Q: A phenylalanine sits on a loop of the target, a helix-turn-helix domain-containing protein from Flavobacterium. How does this antibody Fv meet it?

Target: MMESLTPLSNFFSAIEKDYRISITHIGIYAALLQFRMDKGLINPIQVFSFEIMYLAKISAPTTYLKCVKELSEYGYIKYEPSFKRNKGSKVYFIDPEN

Starting Fv: VH: EVQLVESGGGVVQPGRSLRLSCAASGFTFSSSTMHWVRQAPGKGPEWVAVIWPNGDDSHSADSVKGRFTISRDNSFNTLYLQMNSLGPEDTAVYYCARILDPFDLDPDSDVEYFWGQGTLVTVSS VL: QSVLTQPPSVSGAPGQRVTISCTGSSSNGWLGDAVHWYQQLPGRAPKLLIFDDDERPSGVPDRFSGSKSGTSASLAITGLQTEDEAYYYCQSNDETLLEAVFGGGTKVTVL

Here is the predicted structure of the unmutated complex.
Amino acid sequence: MMESLTPLSNFFSAIEKDYRISITHIGIYAALLQFRMDKGLINPIQVFSFEIMYLAKISAPTTYLKCVKELSEYGYIKYEPSFKRNKGSKVYFIDPEN
Amino acid sequence: EVQLVESGGGVVQPGRSLRLSCAASGFTFSSSTMHWVRQAPGKGPEWVAVIWPNGDDSHSADSVKGRFTISRDNSFNTLYLQMNSLGPEDTAVYYCARILDPFDLDPDSDVEYFWGQGTLVTVSS
Amino acid sequence: QSVLTQPPSVSGAPGQRVTISCTGSSSNGWLGDAVHWYQQLPGRAPKLLIFDDDERPSGVPDRFSGSKSGTSASLAITGLQTEDEAYYYCQSNDETLLEAVFGGGTKVTVL
Repeated sequence: MMESLTPLSNFFSAIEKDYRISITHIGIYAALLQFRMDKGLINPIQVFSFEIMYLAKISAPTTYLKCVKELSEYGYIKYEPSFKRNKGSKVYFIDPEN
Repeated sequence: EVQLVESGGGVVQPGRSLRLSCAASGFTFSSSTMHWVRQAPGKGPEWVAVIWPNGDDSHSADSVKGRFTISRDNSFNTLYLQMNSLGPEDTAVYYCARILDPFDLDPDSDVEYFWGQGTLVTVSS
Repeated sequence: QSVLTQPPSVSGAPGQRVTISCTGSSSNGWLGDAVHWYQQLPGRAPKLLIFDDDERPSGVPDRFSGSKSGTSASLAITGLQTEDEAYYYCQSNDETLLEAVFGGGTKVTVL
């Protein structure tokens, strides 16, 4: 239980003074973490946008892509998009201690 | 059988408006991302707009942004394109289509990617 | 806005191989991650021929094949047949503007 929450606590600590981060970014990051846990804590994960949008309750794909790109630009993840139907995008989690 | 049937094309004067319709059948329209694509005579296709299944989000090419509005009515399996302030550069066959885009929301869908027969819009004085 | 470049025409005799190139804008050679190909017979709407660079939809003969390398993609037609005479278009996506982008088309003529 507490081990599964450590990445989220680290994220909240990292964004504490980063006011570029919105509720939408937080929702996406939490959804990415949930997806990673469901896949056995692999890094990177391969994921389709609709899978994360569903978990994060985001209905607008343009909002999702803007925010996931921003999370990558700001250094919280590394996002390698795929635009092929049968290949998901890669998301790398940046774990300084682990 | 998947069918996409466009209607509403015609000859109009510059500055006028038209509304195109596309009747869809043979697939689950309400879960499908839909597009309008146009093709001027003798030219390659030009993407115009996309609308996602919930209808709350859409996106248009810069060349038509502010003038064209894509919409859908999932109750009637119908896609629309409202075209305002038409000019000669808008003359084309307009296709209702499901094409591959970066936001394919259902990778397990059995719906094929398909174009309708098109409806001709001619803008001339 | 990015525009995909294709040769305006190619030709071949029946049974021959022809290839059609698709390249991104000349400024940075941009070509999106995924390239799709369409066949448009005279008076008809375009029909999906190849998707995701090299995948064939069900019902498309294996004499049609696609490939992509760097900023260039290619459609190959082997065993050229008279019914292959058509316009062929490539499509990619502008991944920043979230738009589909098409090539200007290539007329394939069967001699």

A: Structures and binding outcomes alike are predictions from modeled complexes, not measurements. That residue, target Phe83, lies against VL Ala34 and Glu95, while VH covers target Phe48, Phe50, Pro61, Thr62 and Leu65. Numbering is sequential along each chain, and residues without a VH or VL label are the target's.

Q: What does VH D57F + VH P107W + VL E95F do?

A: It ranks worse than the start, our reference, and has no reliable pose. VH Asp57 originally hydrogen-bonds to Thr62, and VH Pro107 rests on Phe48 and Phe50. Three new aromatics may crowd the interface.

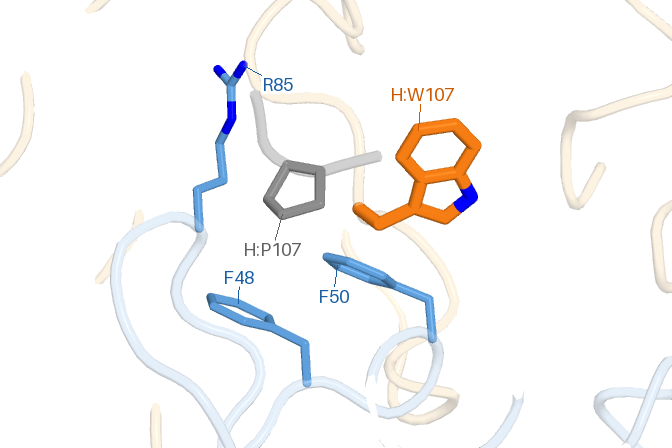
VH P107W near Phe48, Phe50 and Arg85, with the old side chain gray, the new one orange and target residues blue. Here and below, any dashes link polar atoms that lie close in one sampled model; the text counts only contacts that most of the models share.

Q: And VH D57G + VH P107T + VL D53Y?

A: Computed binding goes down, and the placement is uncertain. The swaps remove the side chain bonding to Thr62, the proline ring and VL Asp53's salt bridge to Lys84; any could matter.

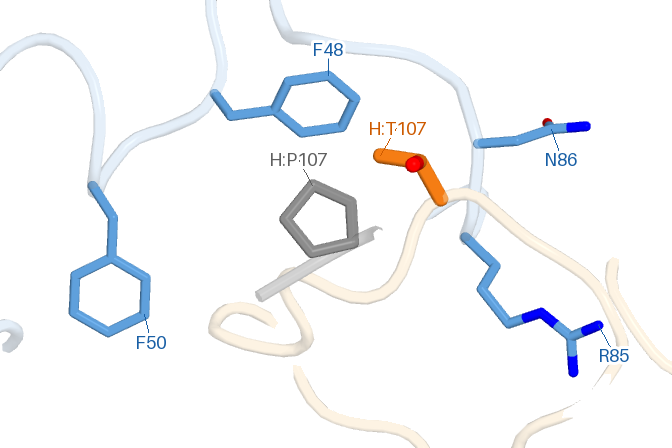
VH P107T near Phe48, Phe50, Arg85 and Asn86.

Q: What about VH Y113P + VL D33T?

A: This variant is predicted to bind worse, with no dependable pose. Proline cannot replace VH Tyr113's hydrogen bond to Arg85, and threonine may miss VL Asp33's bond to the Phe83 backbone.

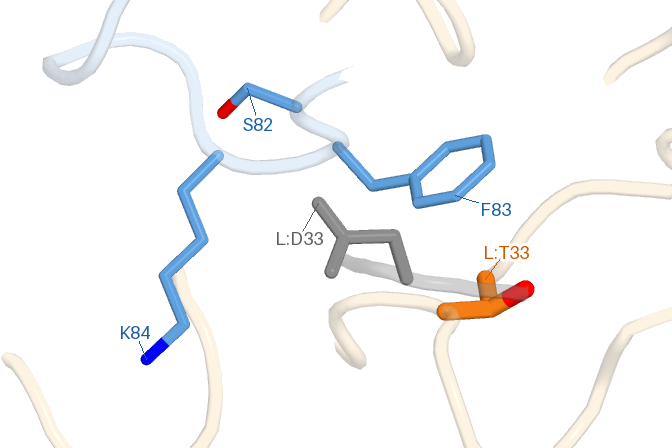
VL D33T beside Ser82, Phe83 and Lys84.

Q: How does VH W52L + VL E55T fare?

A: It ranks worse and cannot be placed with confidence. VL Glu55 has no stable target contact, so the likelier cause is losing VH Trp52's broad ring over Pro61 and Thr62.

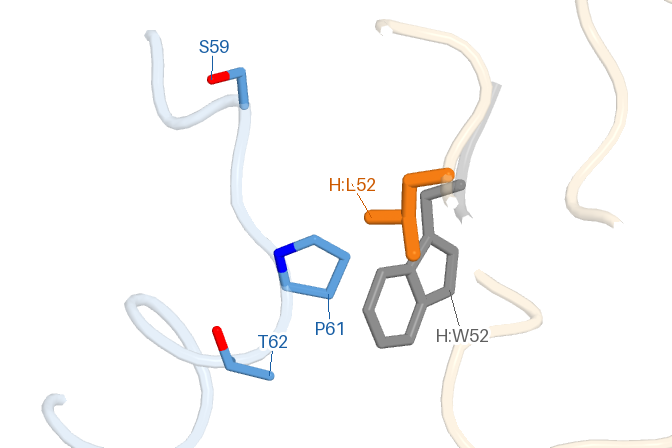
VH W52L, laid onto the reference pose, near Ser59, Pro61 and Thr62.

Q: What happens with VH D106R?

A: It is predicted to strengthen binding and becomes the reference. In CDR-H3, aspartate only grazes Arg85, whereas arginine lies against Phe50 and bonds to Arg85 through its backbone. A long cationic side chain plausibly suits the aromatic face. Neighboring VH Leu105 also gains contact with Phe48, Phe83 and Arg85.

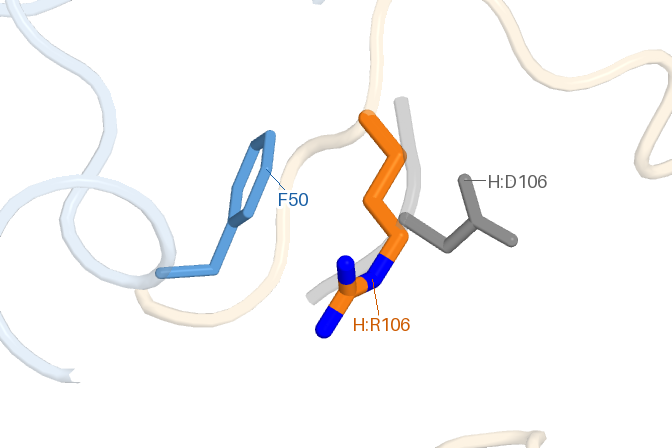
VH D106R beside Phe50.

Q: And VH R106D + VL E95L?

A: Computed binding goes down. The new leucine extends beyond Phe83 to Leu65 and Pro81, but the restored aspartate loses its hold on the target, as does VH Leu105. The reversal apparently outweighs any gain.

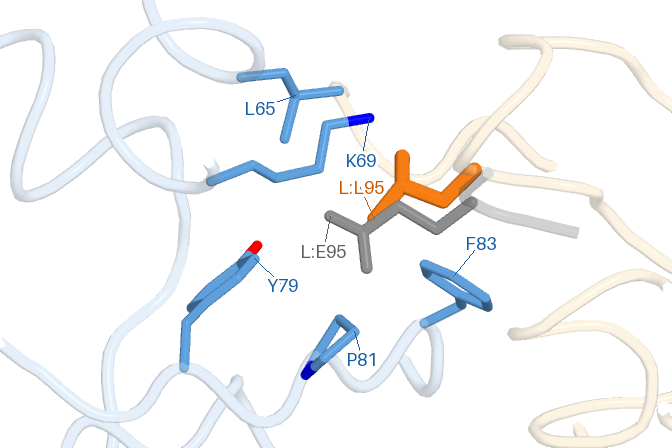
VL E95L among Leu65, Lys69, Tyr79, Pro81 and Phe83.

Q: What about VH P102L + VL E95F?

A: The pair ranks better and is the new reference. In CDR-L3, phenylalanine keeps glutamate's Phe83 contact and backbone bond to Lys69, and adds packing against Leu65, Lys69, Tyr79 and Pro81. VH Leu102 only brushes Phe83, where proline packed, and VH Leu105 and Arg106 shed some contacts. Filling a largely hydrophobic pocket probably helps, though neither swap is isolated.

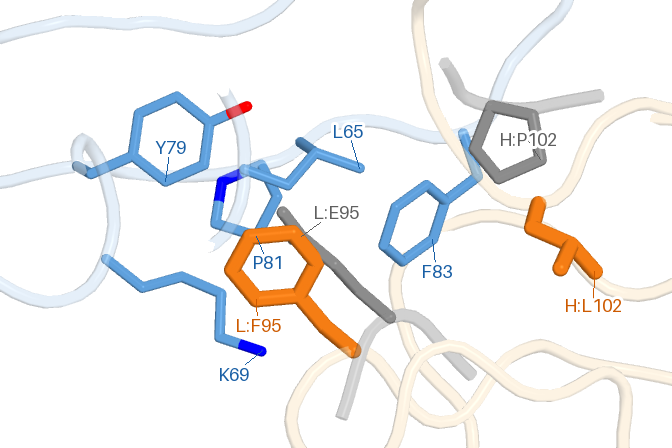
VL E95F and VH P102L with Leu65, Lys69, Tyr79, Pro81 and Phe83.

Q: How does VH F103L + VH R106K compare?

A: It is expected to be a weaker binder. Leucine still meets Pro61 and Leu65, and lysine still meets Phe50, so the contacts leave the drop unexplained.

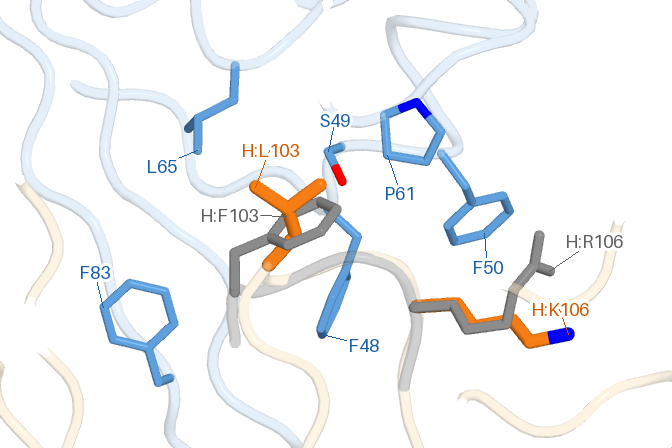
VH F103L and VH R106K near Phe50, Pro61 and Leu65.

Q: And VH F103Y + VH P107L?

A: This ranks worse. Tyrosine keeps Leu65 but loses Pro61, and leucine gives up proline's contacts with Phe48 and Phe50. Backbone bonds to Arg85 and Asn86 also vanish, suggesting that proline helps shape CDR-H3.

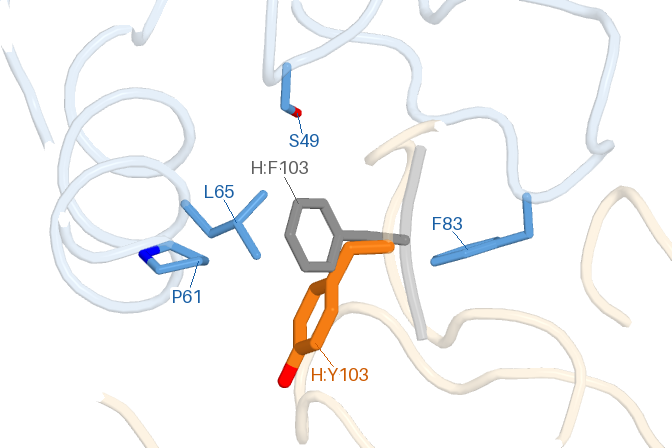
VH F103Y near Ser49, Pro61, Leu65 and Phe83.

Q: What does VH F103Y + VL F95Y do?

A: It is predicted to weaken binding. VH Tyr103 retains its packing and adds a backbone bond to Ser49, but VL Tyr95 loses Leu65 and Tyr79. Its hydroxyl may fit that pocket poorly.

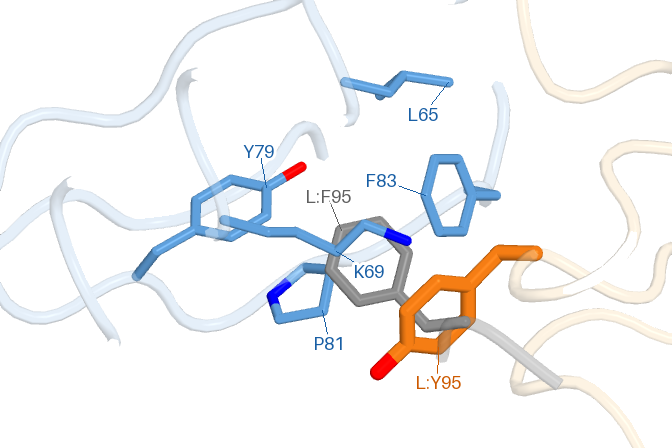
VL F95Y among Leu65, Lys69, Tyr79, Pro81 and Phe83.

Q: What about VH N54G + VH I99L + VL F95L?

A: Computed binding goes down. VL Leu95 no longer reaches Tyr79, perhaps being too small. The VH positions had little or no target contact, but could act indirectly, since VH Leu100 and Ser109 lose Arg85.

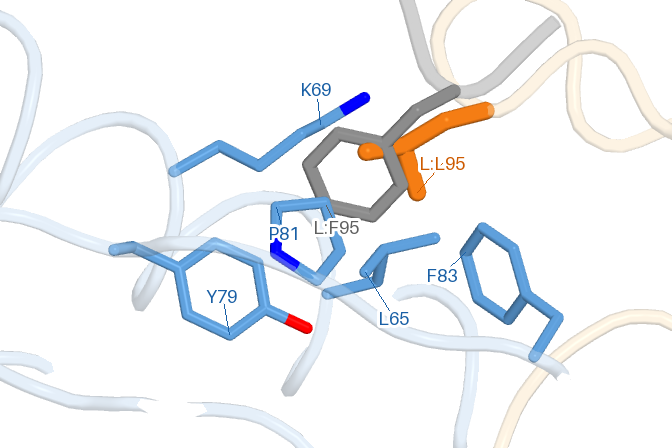
VL F95L among Leu65, Lys69, Tyr79, Pro81 and Phe83.

Q: And VH F103R + VL D52H?

A: It ranks far worse, with no trustworthy pose. A charge replaces the ring on nonpolar Pro61 and Leu65, and an acid disappears from beside Lys84 and Arg85. Both are plausible mismatches.

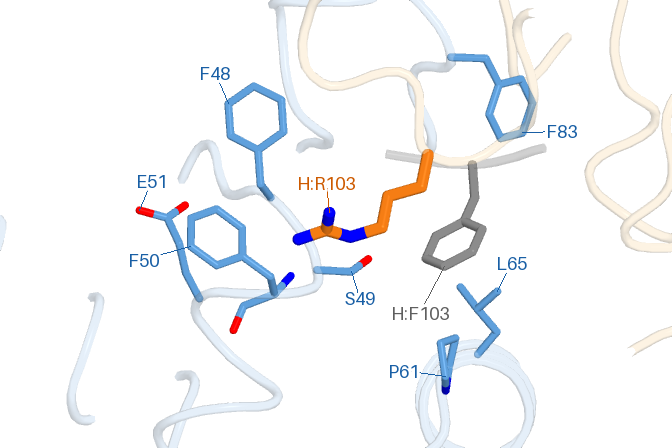
VH F103R, laid onto the reference pose, near Phe50, Pro61 and Leu65.

Q: How does VL N93F + VL T96W fare?

A: It is predicted to bind worse. Phenylalanine meets Phe83 just as asparagine did. Tryptophan reaches Lys69 and Glu73, but the backbone bonds from VL 95 and 96 to Lys69 are lost, so its bulk may displace the loop.

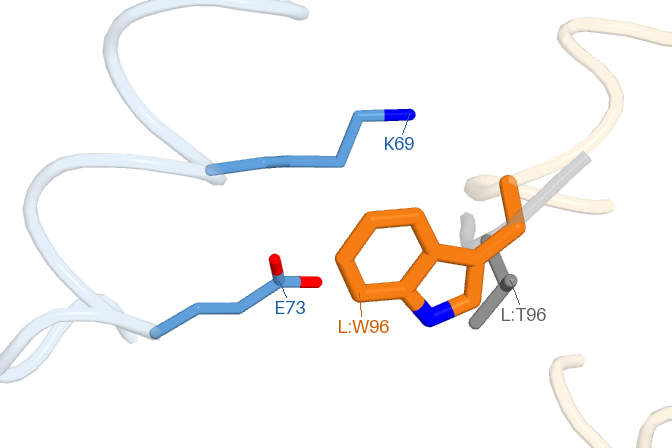
VL T96W beside Lys69 and Glu73.

Q: What about VH W52S + VH F103L + VL D33H?

A: Computed binding goes down sharply, and no convincing pose emerges. Both rings covering Pro61 go, along with the aspartate bonded to Ser82 and Phe83. Their shares of the loss cannot be separated.

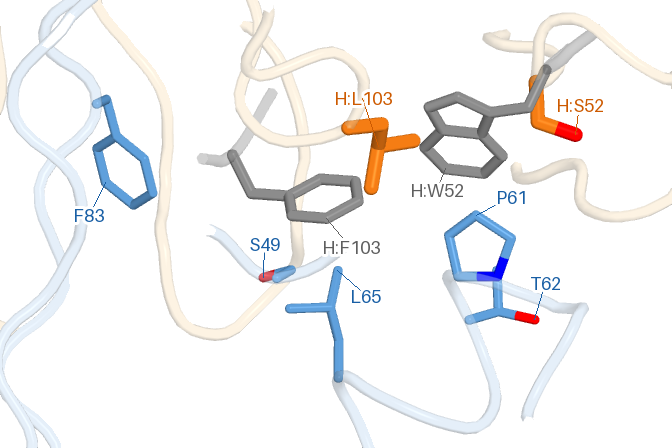
VH F103L and VH W52S, laid onto the reference pose, near Pro61, Thr62 and Leu65.

Q: And VH L105V + VL D33E + VL F95Y?

A: A much weaker binder is expected. Valine shifts from skimming Phe48 through Phe50 to lying on Arg85. Glutamate loses aspartate's hydrogen bonds, and tyrosine retains only Phe83, again suggesting a poor fit in the pocket.

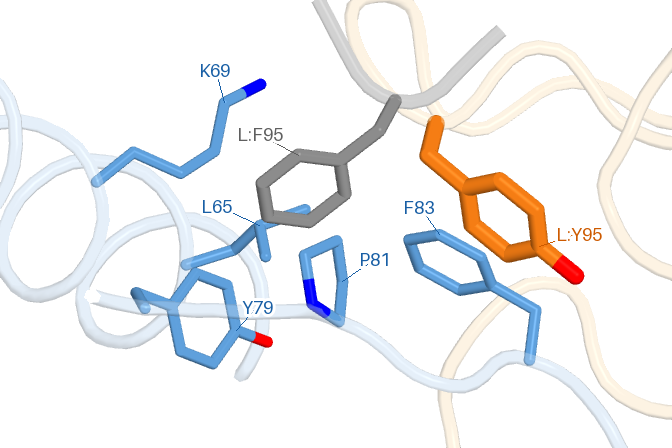
VL F95Y near Leu65, Lys69, Tyr79, Pro81 and Phe83.

Q: What does VH D57N + VH D108S + VL D33Y do?

A: It ranks better and takes over as the reference. In CDR-L1, tyrosine exchanges aspartate's hydrogen bonds for packing on Pro81 and Phe83, while VL Ala34 and Asp52 gain bonds to the Ser82 and Asn86 backbones. VH Asn57 bonds to the Ser59 backbone instead of Thr62, and VH Ser108 loosens contact with Arg85 and Asn86. Better seating of the target loop may explain the gain, but no single swap can be credited.

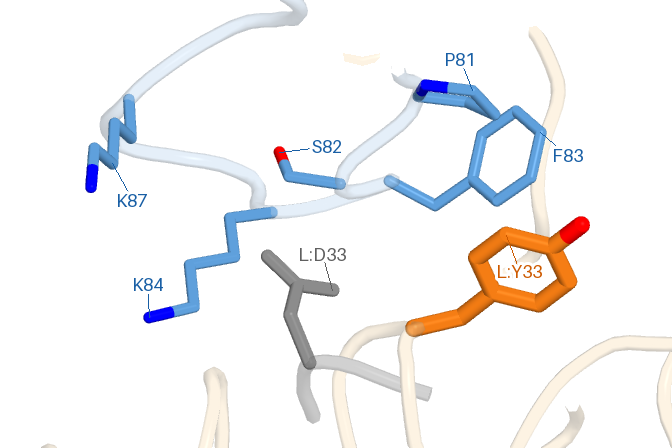
VL D33Y beside Pro81, Ser82, Phe83 and Lys84.

Q: How about VH F103L + VH P107R + VL Y33V?

A: It is predicted to bind far worse, and its pose is unresolved. Rings that touched Pro61, Thr62 and Leu65, Phe48, and Pro81 and Phe83 all go, probably stripping too much packing.

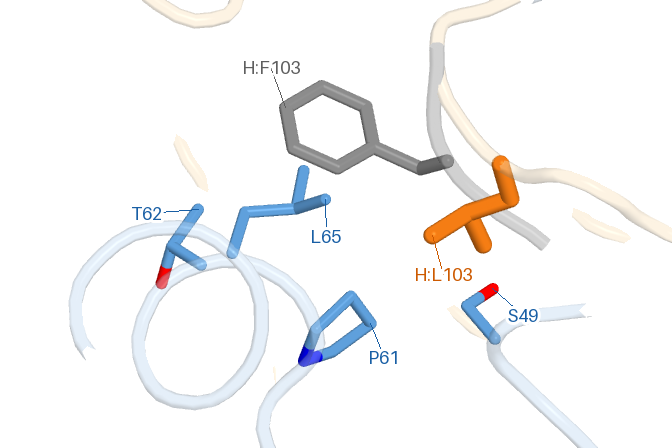
VH F103L near Ser49, Pro61, Thr62 and Leu65.

Q: And VH N57R + VL F51N?

A: This ranks far worse, without a credible pose. Arginine may be too long for asparagine's place by Ser59 and Ala60, and the framework ring of VL Phe51 no longer supports Arg85.

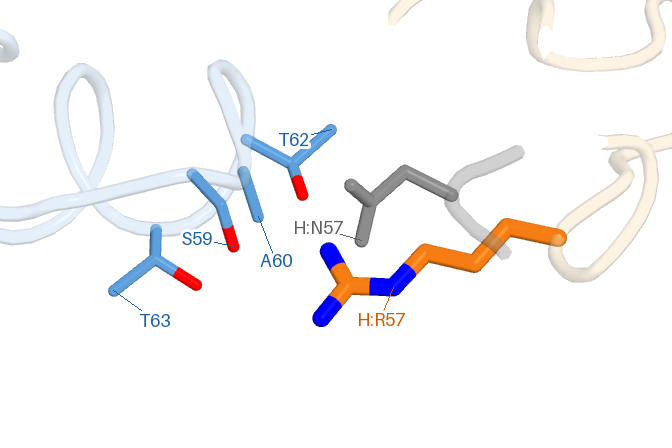
VH N57R near Ser59, Ala60, Thr62 and Thr63.

Q: Which design comes out best overall?

A: The one carrying VH D57N + P102L + D106R + D108S and VL D33Y + E95F. It ranks far better than the start, with a confidently modeled interface.

Final Fv: VH: EVQLVESGGGVVQPGRSLRLSCAASGFTFSSSTMHWVRQAPGKGPEWVAVIWPNGDNSHSADSVKGRFTISRDNSFNTLYLQMNSLGPEDTAVYYCARILDLFDLRPSSDVEYFWGQGTLVTVSS VL: QSVLTQPPSVSGAPGQRVTISCTGSSSNGWLGYAVHWYQQLPGRAPKLLIFDDDERPSGVPDRFSGSKSGTSASLAITGLQTEDEAYYYCQSNDFTLLEAVFGGGTKVTVL

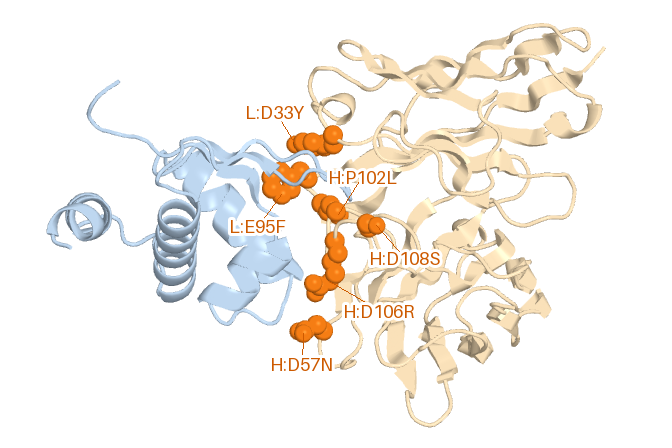
The whole final complex, with the target pale blue, the binder pale orange and side chains that differ from the start as orange spheres.

Q: What does this target want from a binder?

A: The predictions favor aromatic cover around Phe83: phenylalanine at VL 95, reaching Leu65 and Tyr79, and tyrosine at VL 33, over Pro81. They favor VH Trp52 and Phe103 on the Pro61 helix, a compact polar residue at VH 57, arginine at VH 106 against Phe50, and proline at VH 107 against Phe48. Lys84 and Arg85 are best served by keeping VL Asp52, Asp53 and Phe51 and VH Tyr113.

They disfavor replacing VH Phe103 or Pro107, shrinking VH Trp52, adding a hydroxyl at VL 95, and bulk that disturbs the backbone bonds to Lys69. Only VH D106R is tested alone, so the other preferences are inferences from combined swaps.